# Binding the protease Prp with a minibinder

The surface this binder covers is a helical face of the target, hydrophobic in the middle and acidic at either end, bordered by strands and loops. The target is the ribosomal-processing cysteine protease Prp from Helcococcus, and the binder has 63 residues. All structures and binding outcomes here come from computer prediction, not measurement.

Target sequence: MIKVKIYTKKDIIKGFEITGHALYADPGNDIVCSAVTMLAVNTIDTFTDILMKEDDINYVFDNNLAKLLLKEDENIENNHDSQLILKKFELGIKSLVKHYGKFIRVDYMEV

Starting binder: MSPAERRRHRLFLRSLRRALAVLGSSATPESAEFLLRGFGRQHGAPIDPEARRIVADALRKYQ

Predicted structure:
């Protein structure tokens, strides 16, 4: 099962972490894993390549791990475009949970 | 190849490498093909022999 953690602080999204299930192969899991991976990479690419805000985030691409956290700064955390992109990521994850709930779970963590 | 096309191709390959690294040991020919085509479309870049080599190398590395 793919596990998505969405880190929140009141009404803002601080970031996300995607892990899990790399330990077994299941055809349905394979499709969802690819979709989640594309969402995560696309989101981080938007910060680095479109918004030009690589310095505002900490991020990781590693074996069975994709992670993004906004840096601890009130202006970074409350930036309109950054929140829009993170809310779009959340929307995509929720859609996958709705349609593929056997393979993916989302948890919210207040930080 | 124009400079703009070259840049799109480089960003395509970087996104592809990032995604294949995240899949890691979960990568299969089917999931890698999905990512290859998805990022090719995202960046407007052709799926060329270098992109195919990157996929093949990732699938071998994580076997």
């Amino acid at each position: 099962m793919i596990k998505v953690k969405i880190y929140t602080k009141k009404d803002i999204i601080k970031g996300f972490e995607i892990t899990g299930h790399a330990l077994y192969a299941d055809p349905g899991n394979d499709i969802v894993c690819s979709a989640v991976t594309m969402l995560a990479v696309n989101t981080i690419d938007t910060f680095t390549d479109i918004l030009m805000k690589e310095d505002d985030i900490n991020y990781v691409f590693d074996n069975n791990l994709a992670k993004l956290l906004l840096k601890e700064d009130e202006n970074i955390e409350n930036n309109h475009d950054s929140q829009l992109i993170l809310k779009k990521f959340e929307l995509g994850i929720k859609s996958l949970v709705k349609h593929y709930g056997k393979f993916i779970r989302v948890d919210y963590m207040e930080v | 190849m124009s400079p703009a096309e070259r840049r799109r191709h480089r960003l395509f390959l970087r996104s592809l490498r990032r995604a294949l690294a995240v899949l890691g040991s979960s990568a299969t020919p089917e999931s890698a093909e999905f990512l290859l085509r998805g990022f090719g479309r995202q960046h407007g870049a052709p799926i060329d022999p270098e992109a195919r080599r990157i996929v093949a190398d990732a699938l071998r590395k994580y076997q």

Each design is compared with the working design, the best so far, which is initially the starting binder. Substitutions are always in the binder.

## Val22 to Phe and Glu30 to Asp

Q: What follows from Val22 to Phe with Glu30 to Asp?

A: The pair is predicted to be tolerated, without gain, and is not kept. Val22, in the first helix, rests against the target's Thr37, Phe61, Leu65 and Ala66. Phe trades Phe61 for the target's Ile18, Val36 and Asn64, preserving the backbone hydrogen bond to Asn64. In the second helix, Glu30 lies near the target's like-charged Asp30, whereas its shorter replacement makes no lasting contact.

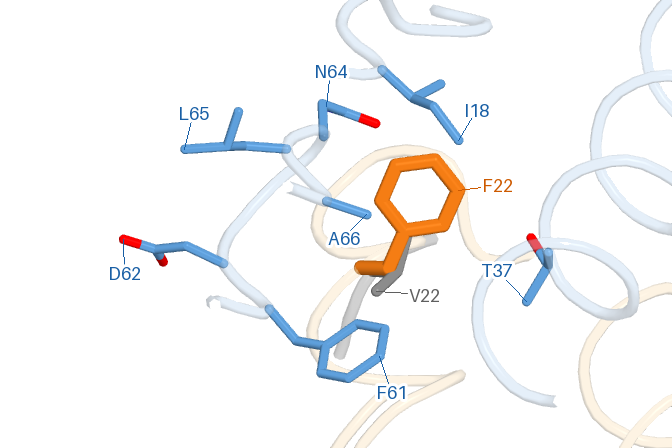
Val22 to Phe, with the old side chain gray, the new one orange, and target residues including Ile18, Thr37 and Phe61 blue. Throughout, dashed lines are the polar contacts of just the one model drawn; a bond that most other predictions lack is treated as absent in the text.

## Arg53 to Gln

Q: Does Arg53 to Gln matter?

A: It is predicted to be neutral and is left out. Neither side chain at this third-helix position makes steady contact with the target.

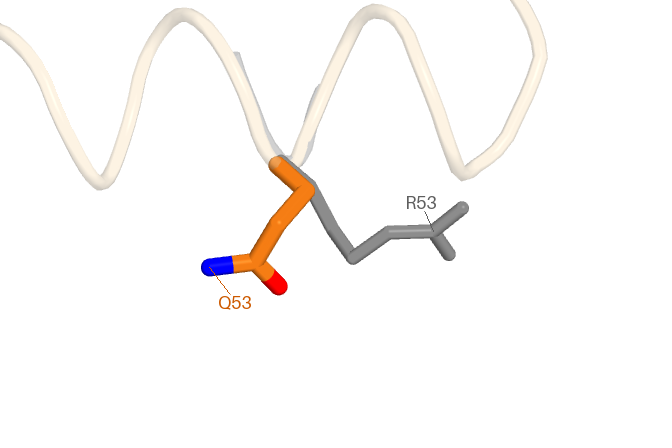
Arg53 to Gln, with no target residue near enough to draw.

## Ser25 to Gly and Gly38 to His

Q: How does Ser25 to Gly fare alongside Gly38 to His?

A: Together they are predicted to destabilize the complex. Loop residue Ser25 hydrogen-bonds to the target's Asn63 and Asn64, while Gly38, in the second helix, grazes the target's Met38. The variant cannot be placed reliably. Losing a hydroxyl or adding bulk could be responsible.

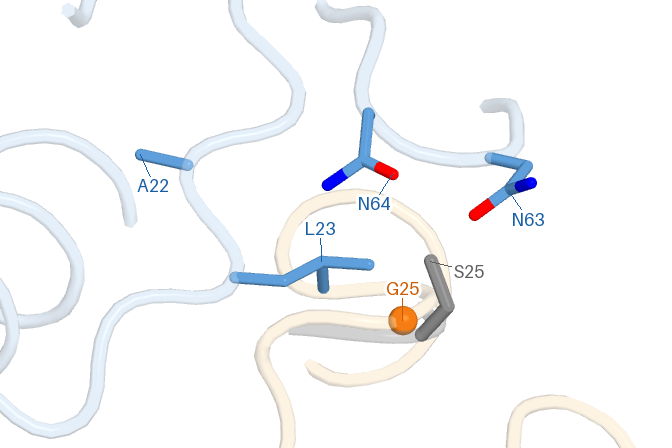
Ser25 to Gly near target Asn63 and Asn64.

## Ser15 to Tyr and Ala19 to Val

Q: What about Ser15 to Tyr with Ala19 to Val?

A: This design is predicted to be severely damaging. In the first helix, Ser15 hydrogen-bonds to the target's Asp45, and Ala19 brushes its Thr37 and Val41. No dependable binding mode emerges, perhaps because one or both larger side chains crowd the facing helix.

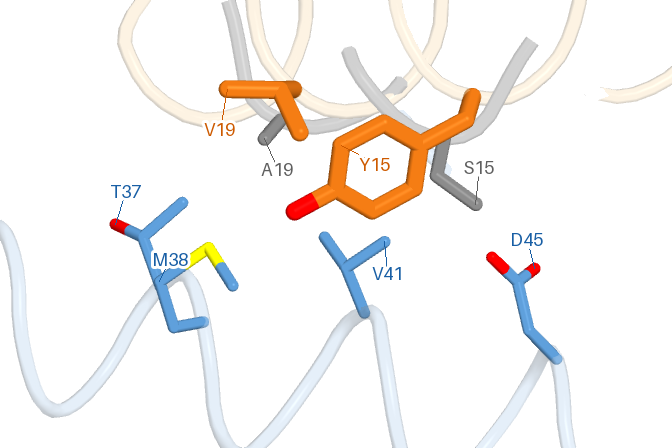
Ser15 to Tyr and Ala19 to Val opposite target Thr37, Val41 and Asp45.

## Ser31 to Ala

Q: What does Ser31 to Ala do?

A: It is predicted to be tolerated, with no advantage, so Ser stays. Both residues only skim the target's Asp30 and Ser34 from the second helix, suggesting that the hydroxyl contributes little.

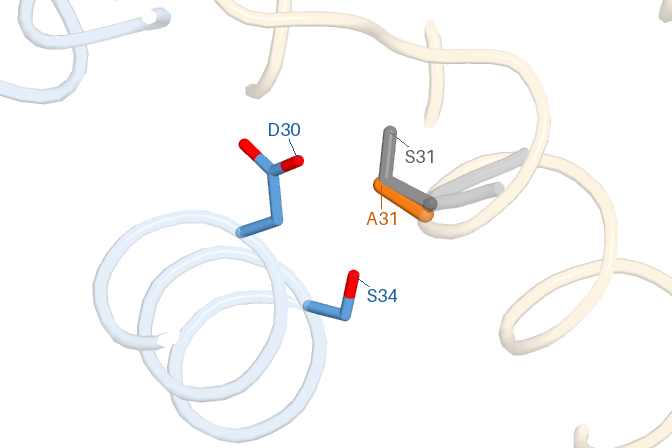
Ser31 to Ala beside target Asp30 and Ser34.

## Val22 to Ile

Q: How does the complex respond to Val22 to Ile?

A: The substitution is predicted to destabilize it. Val's packing against the target's Thr37, Phe61, Leu65 and Ala66 gives way to an uncertain arrangement. Since the larger Phe is accommodated in the earlier pair, shape may matter more than size.

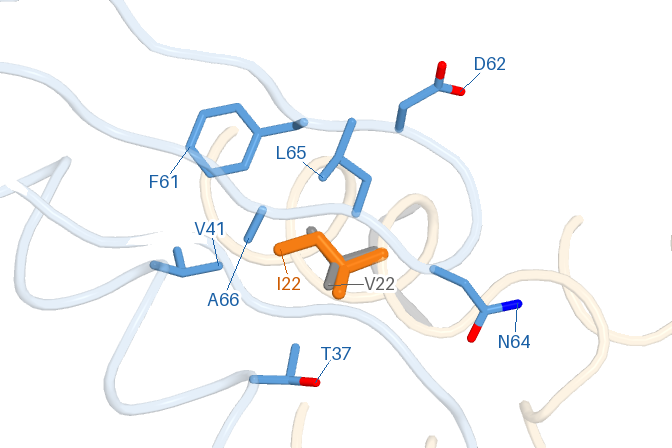
Val22 to Ile among target Thr37, Phe61, Leu65 and Ala66.

## Arg14 to Asp

Q: What is the effect of Arg14 to Asp?

A: It is predicted to be damaging. From the first helix, Arg14 forms salt bridges with the target's Asp45 and Asp49. Asp cannot supply the positive charge these require, a likely reason that the binder's placement becomes doubtful.

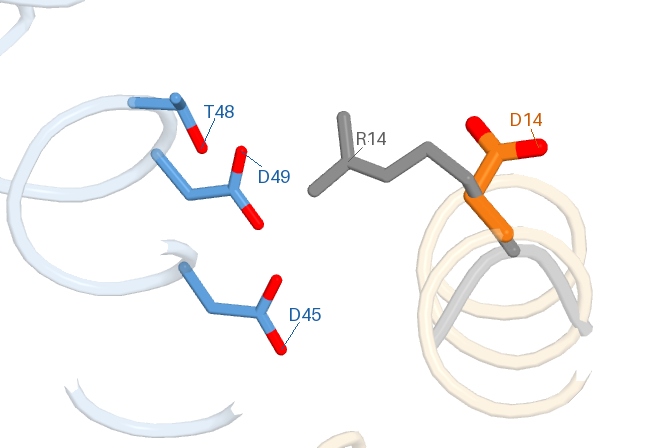
Arg14 to Asp facing target Asp45, Thr48 and Asp49.

## Arg14 to Tyr

Q: And Arg14 to Tyr?

A: This is predicted to destabilize the complex greatly, leaving no trustworthy arrangement. Tyr also lacks the charge to pair with the target's Asp45 and Asp49, though that does not explain why it fares worse than Asp.

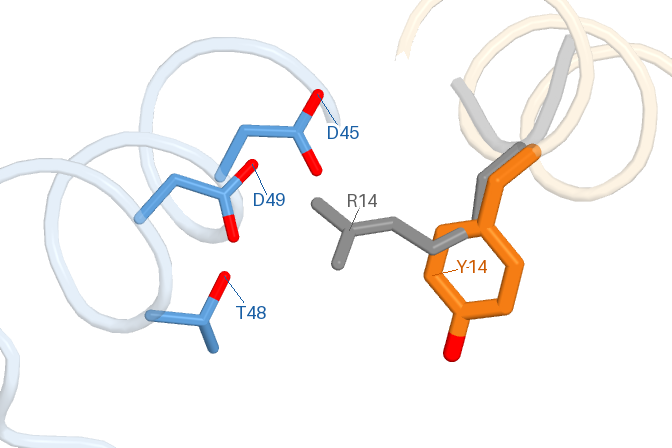
Arg14 to Tyr, overlaid on the earlier design's pose, near target Asp45 and Asp49.

## Leu23 to Tyr

Q: What comes of Leu23 to Tyr?

A: The change is predicted to be damaging. Leu23 ends the first helix and nestles against the target's Cys33 and Thr37. The variant has no well-defined position, possibly because this spot suits a compact aliphatic side chain.

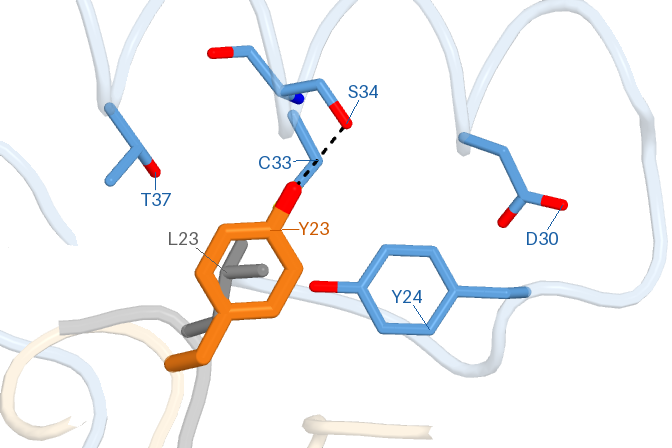
Leu23 to Tyr near target Cys33, Ser34 and Thr37.

## Gly24 to Ala and Glu30 to Pro

Q: How do Gly24 to Ala and Glu30 to Pro act together?

A: They are predicted to destabilize the complex. Gly24 sits in the loop, just reaching the target's Asn63, and Glu30 neighbors the target's Asp30. The new contacts are uncertain. Either substitution restricts the backbone, which might disturb the turn between the helices.

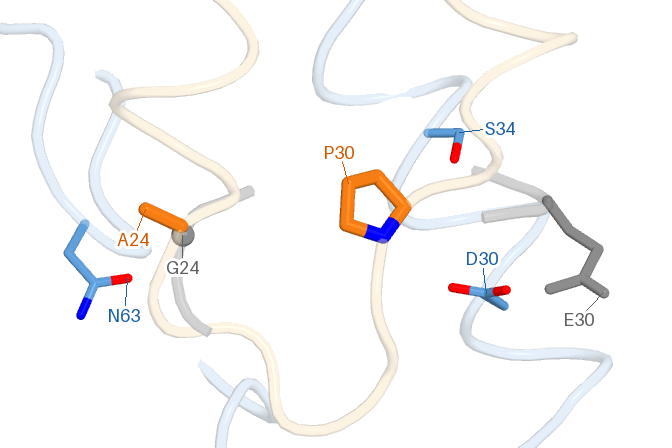
Gly24 to Ala and Glu30 to Pro, overlaid on the earlier design's pose, with target Asp30, Ser34 and Asn63.

## Ser26 to Leu and Leu35 to Tyr

Q: What happens with Ser26 to Leu plus Leu35 to Tyr?

A: The combination is predicted to be highly damaging. Ser26, in the loop, touches the target's Ala22 and hydrogen-bonds to its Asn64. Leu35, in the second helix, lightly meets the target's Ser34 and Met38. The variant finds no convincing fit, which could reflect the lost hydroxyl or added bulk at either site.

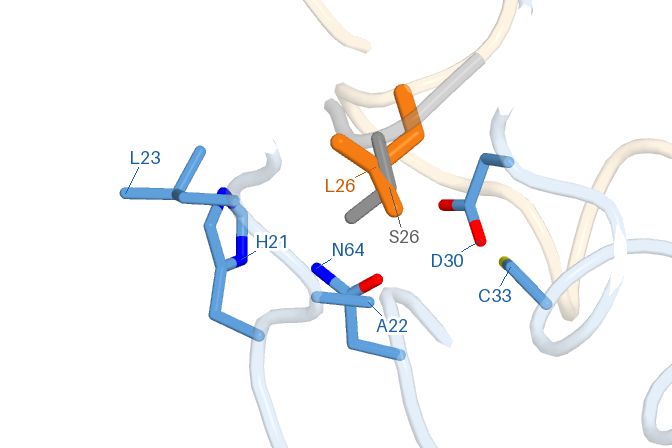
Ser26 to Leu near target His21, Ala22 and Asn64.

## Arg18 to His

Q: Where does Arg18 to His lead?

A: It is predicted to destabilize the complex. Arg18 extends from the first helix across the target's Val41 and Phe61, with a salt bridge to Asp45 and a hydrogen bond to Tyr59. His, whose placement is unresolved, is shorter and mostly uncharged, so probably cannot reproduce this combination.

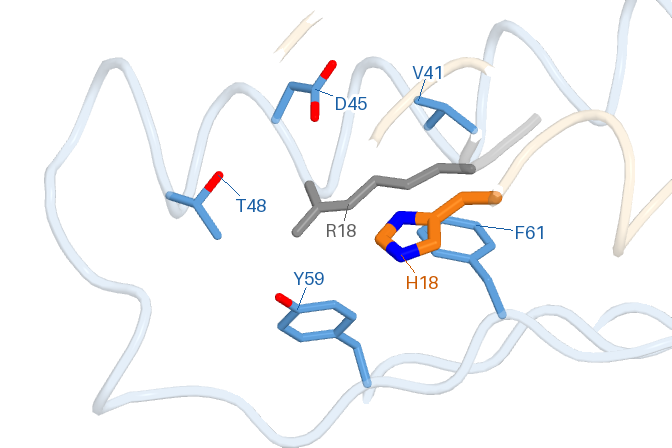
Arg18 to His among target Val41, Asp45, Tyr59 and Phe61.

## Ala21 to Thr

Q: What results from Ala21 to Thr?

A: It is predicted to be advantageous and enters the working design. Ala21, late in the first helix, makes a backbone hydrogen bond with the target's Asn63. Thr instead leans on the target's Phe61 and Asp62, and its branched side chain plausibly covers this strand better. The binder's Leu11 also gains contact with the target's Asp49, and Arg14 a hydrogen bond to Thr48, though both appear in a neutral design too.

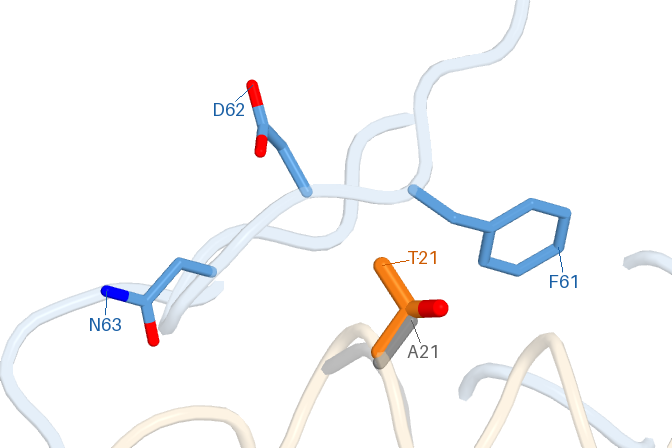
Ala21 to Thr beside target Phe61, Asp62 and Asn63.

## Leu23 to Lys and Ser26 to Thr

Q: With Thr21 in place, how do Leu23 to Lys and Ser26 to Thr fare?

A: The pair is predicted to destabilize the complex severely, and no reliable geometry emerges. Lys puts a charge where Leu meets the target's Cys33 and Thr37, while Thr adds a methyl where Ser hydrogen-bonds to the target's Asn64. Either could be the cause.

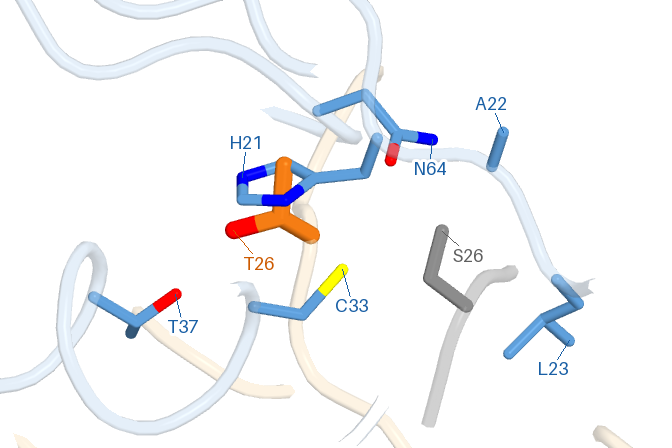
Ser26 to Thr, overlaid on the earlier design's pose, near target His21, Ala22 and Asn64.

## Leu35 to Val

Q: What does Leu35 to Val bring?

A: It is predicted to stabilize the complex and is carried forward. In the working design, Leu35 contacts the target's Thr37 and Met38; Val retains only Met38. New hydrogen bonds link the backbone of binder residues 22 and 23 to the target's Asn64, and Ser25 to its Asn63. The smaller side chain may let this region settle closer.

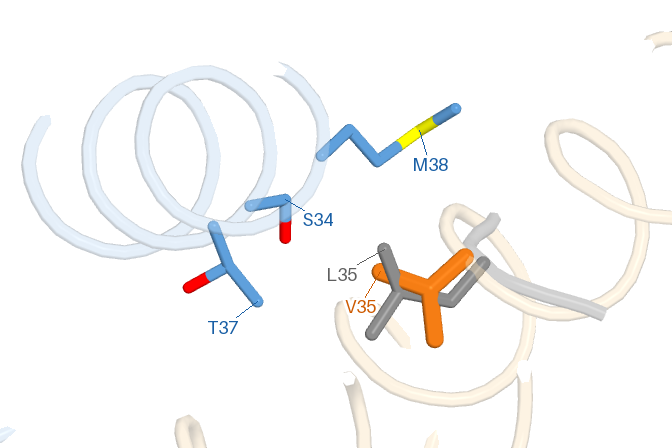
Leu35 to Val opposite target Ser34, Thr37 and Met38.

## Arg18 to Lys

Q: How does Arg18 to Lys compare?

A: It is predicted to be damaging, so Arg remains. Lys preserves the contacts with the target's Val41, Phe61 and Asp45 but loses the hydrogen bond to Tyr59. The binder's Thr21 also leaves Phe61. Taken with the His result, this suggests that Arg's reach and hydrogen bonding matter beyond charge alone.

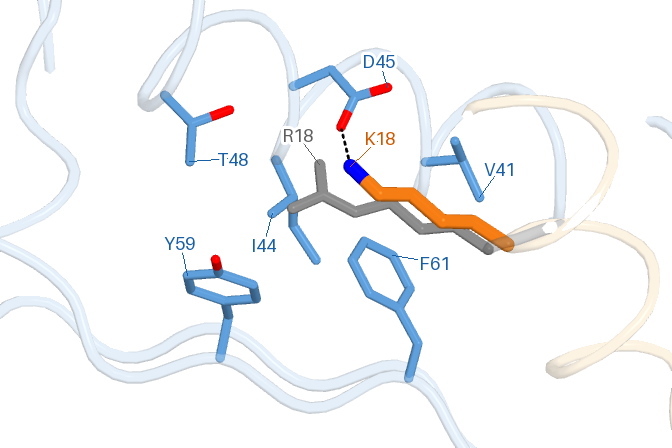
Arg18 to Lys among target Val41, Asp45, Tyr59 and Phe61.

## Glu30 to Leu and Phe39 to Val

Q: What is the outcome of Glu30 to Leu with Phe39 to Val?

A: The pair is predicted to be advantageous and joins the working design. Leu lies against the target's Asp30 without Glu's like charge, and the binder's Ser31 and Phe34 now meet that residue too. Further along the second helix, Phe39 covers the target's Met38 and Val41, whereas Val only grazes Met38; the binder's Gln42 also loses its hydrogen bonds to the target. Relieved repulsion may outweigh these losses, but neither substitution is tested alone.

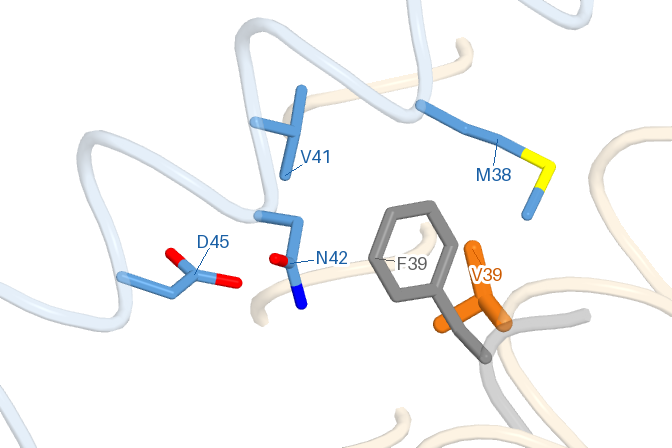
Phe39 to Val near target Met38, Val41 and Asn42.

## What this target wants

The best design combines Ala21 to Thr, Glu30 to Leu, Leu35 to Val and Phe39 to Val. It is predicted to bind much better than the starting binder, with a confidently modelled interface.

Final binder: MSPAERRRHRLFLRSLRRALTVLGSSATPLSAEFVLRGVGRQHGAPIDPEARRIVADALRKYQ

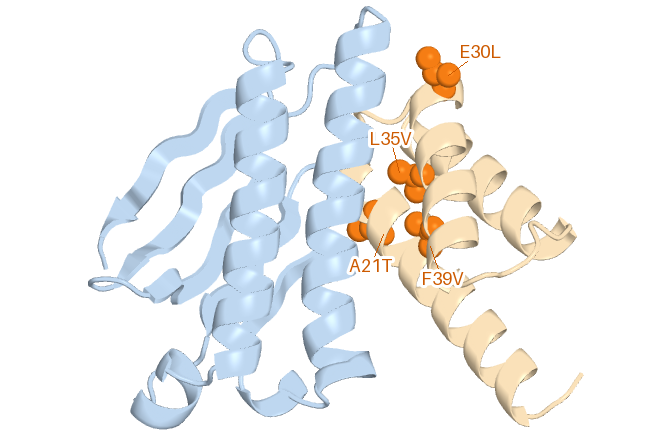
The final complex, with the target pale blue, the binder pale orange and the substituted side chains as orange spheres.

The predictions favor a first helix with Arg14 against the target's Asp45 and Asp49, and Arg18 spanning its Val41, Asp45, Tyr59 and Phe61. They favor Thr21 on the target's strand, with Val22 and Leu23 supplying hydrophobic packing around its Thr37.

On evidence from paired substitutions, they also favor small residues at binder positions 15 and 19, and a Gly24, Ser25, Ser26 loop beside the target's Asn63 and Asn64. In the second helix they prefer Val35 and, jointly, uncharged Leu30 with Val39.

They argue against replacing either arginine, even with Lys at 18, against Ile at 22 or Tyr at 23, and, less certainly, against enlarging the loop residues or keeping an acidic side chain beside the target's Asp30.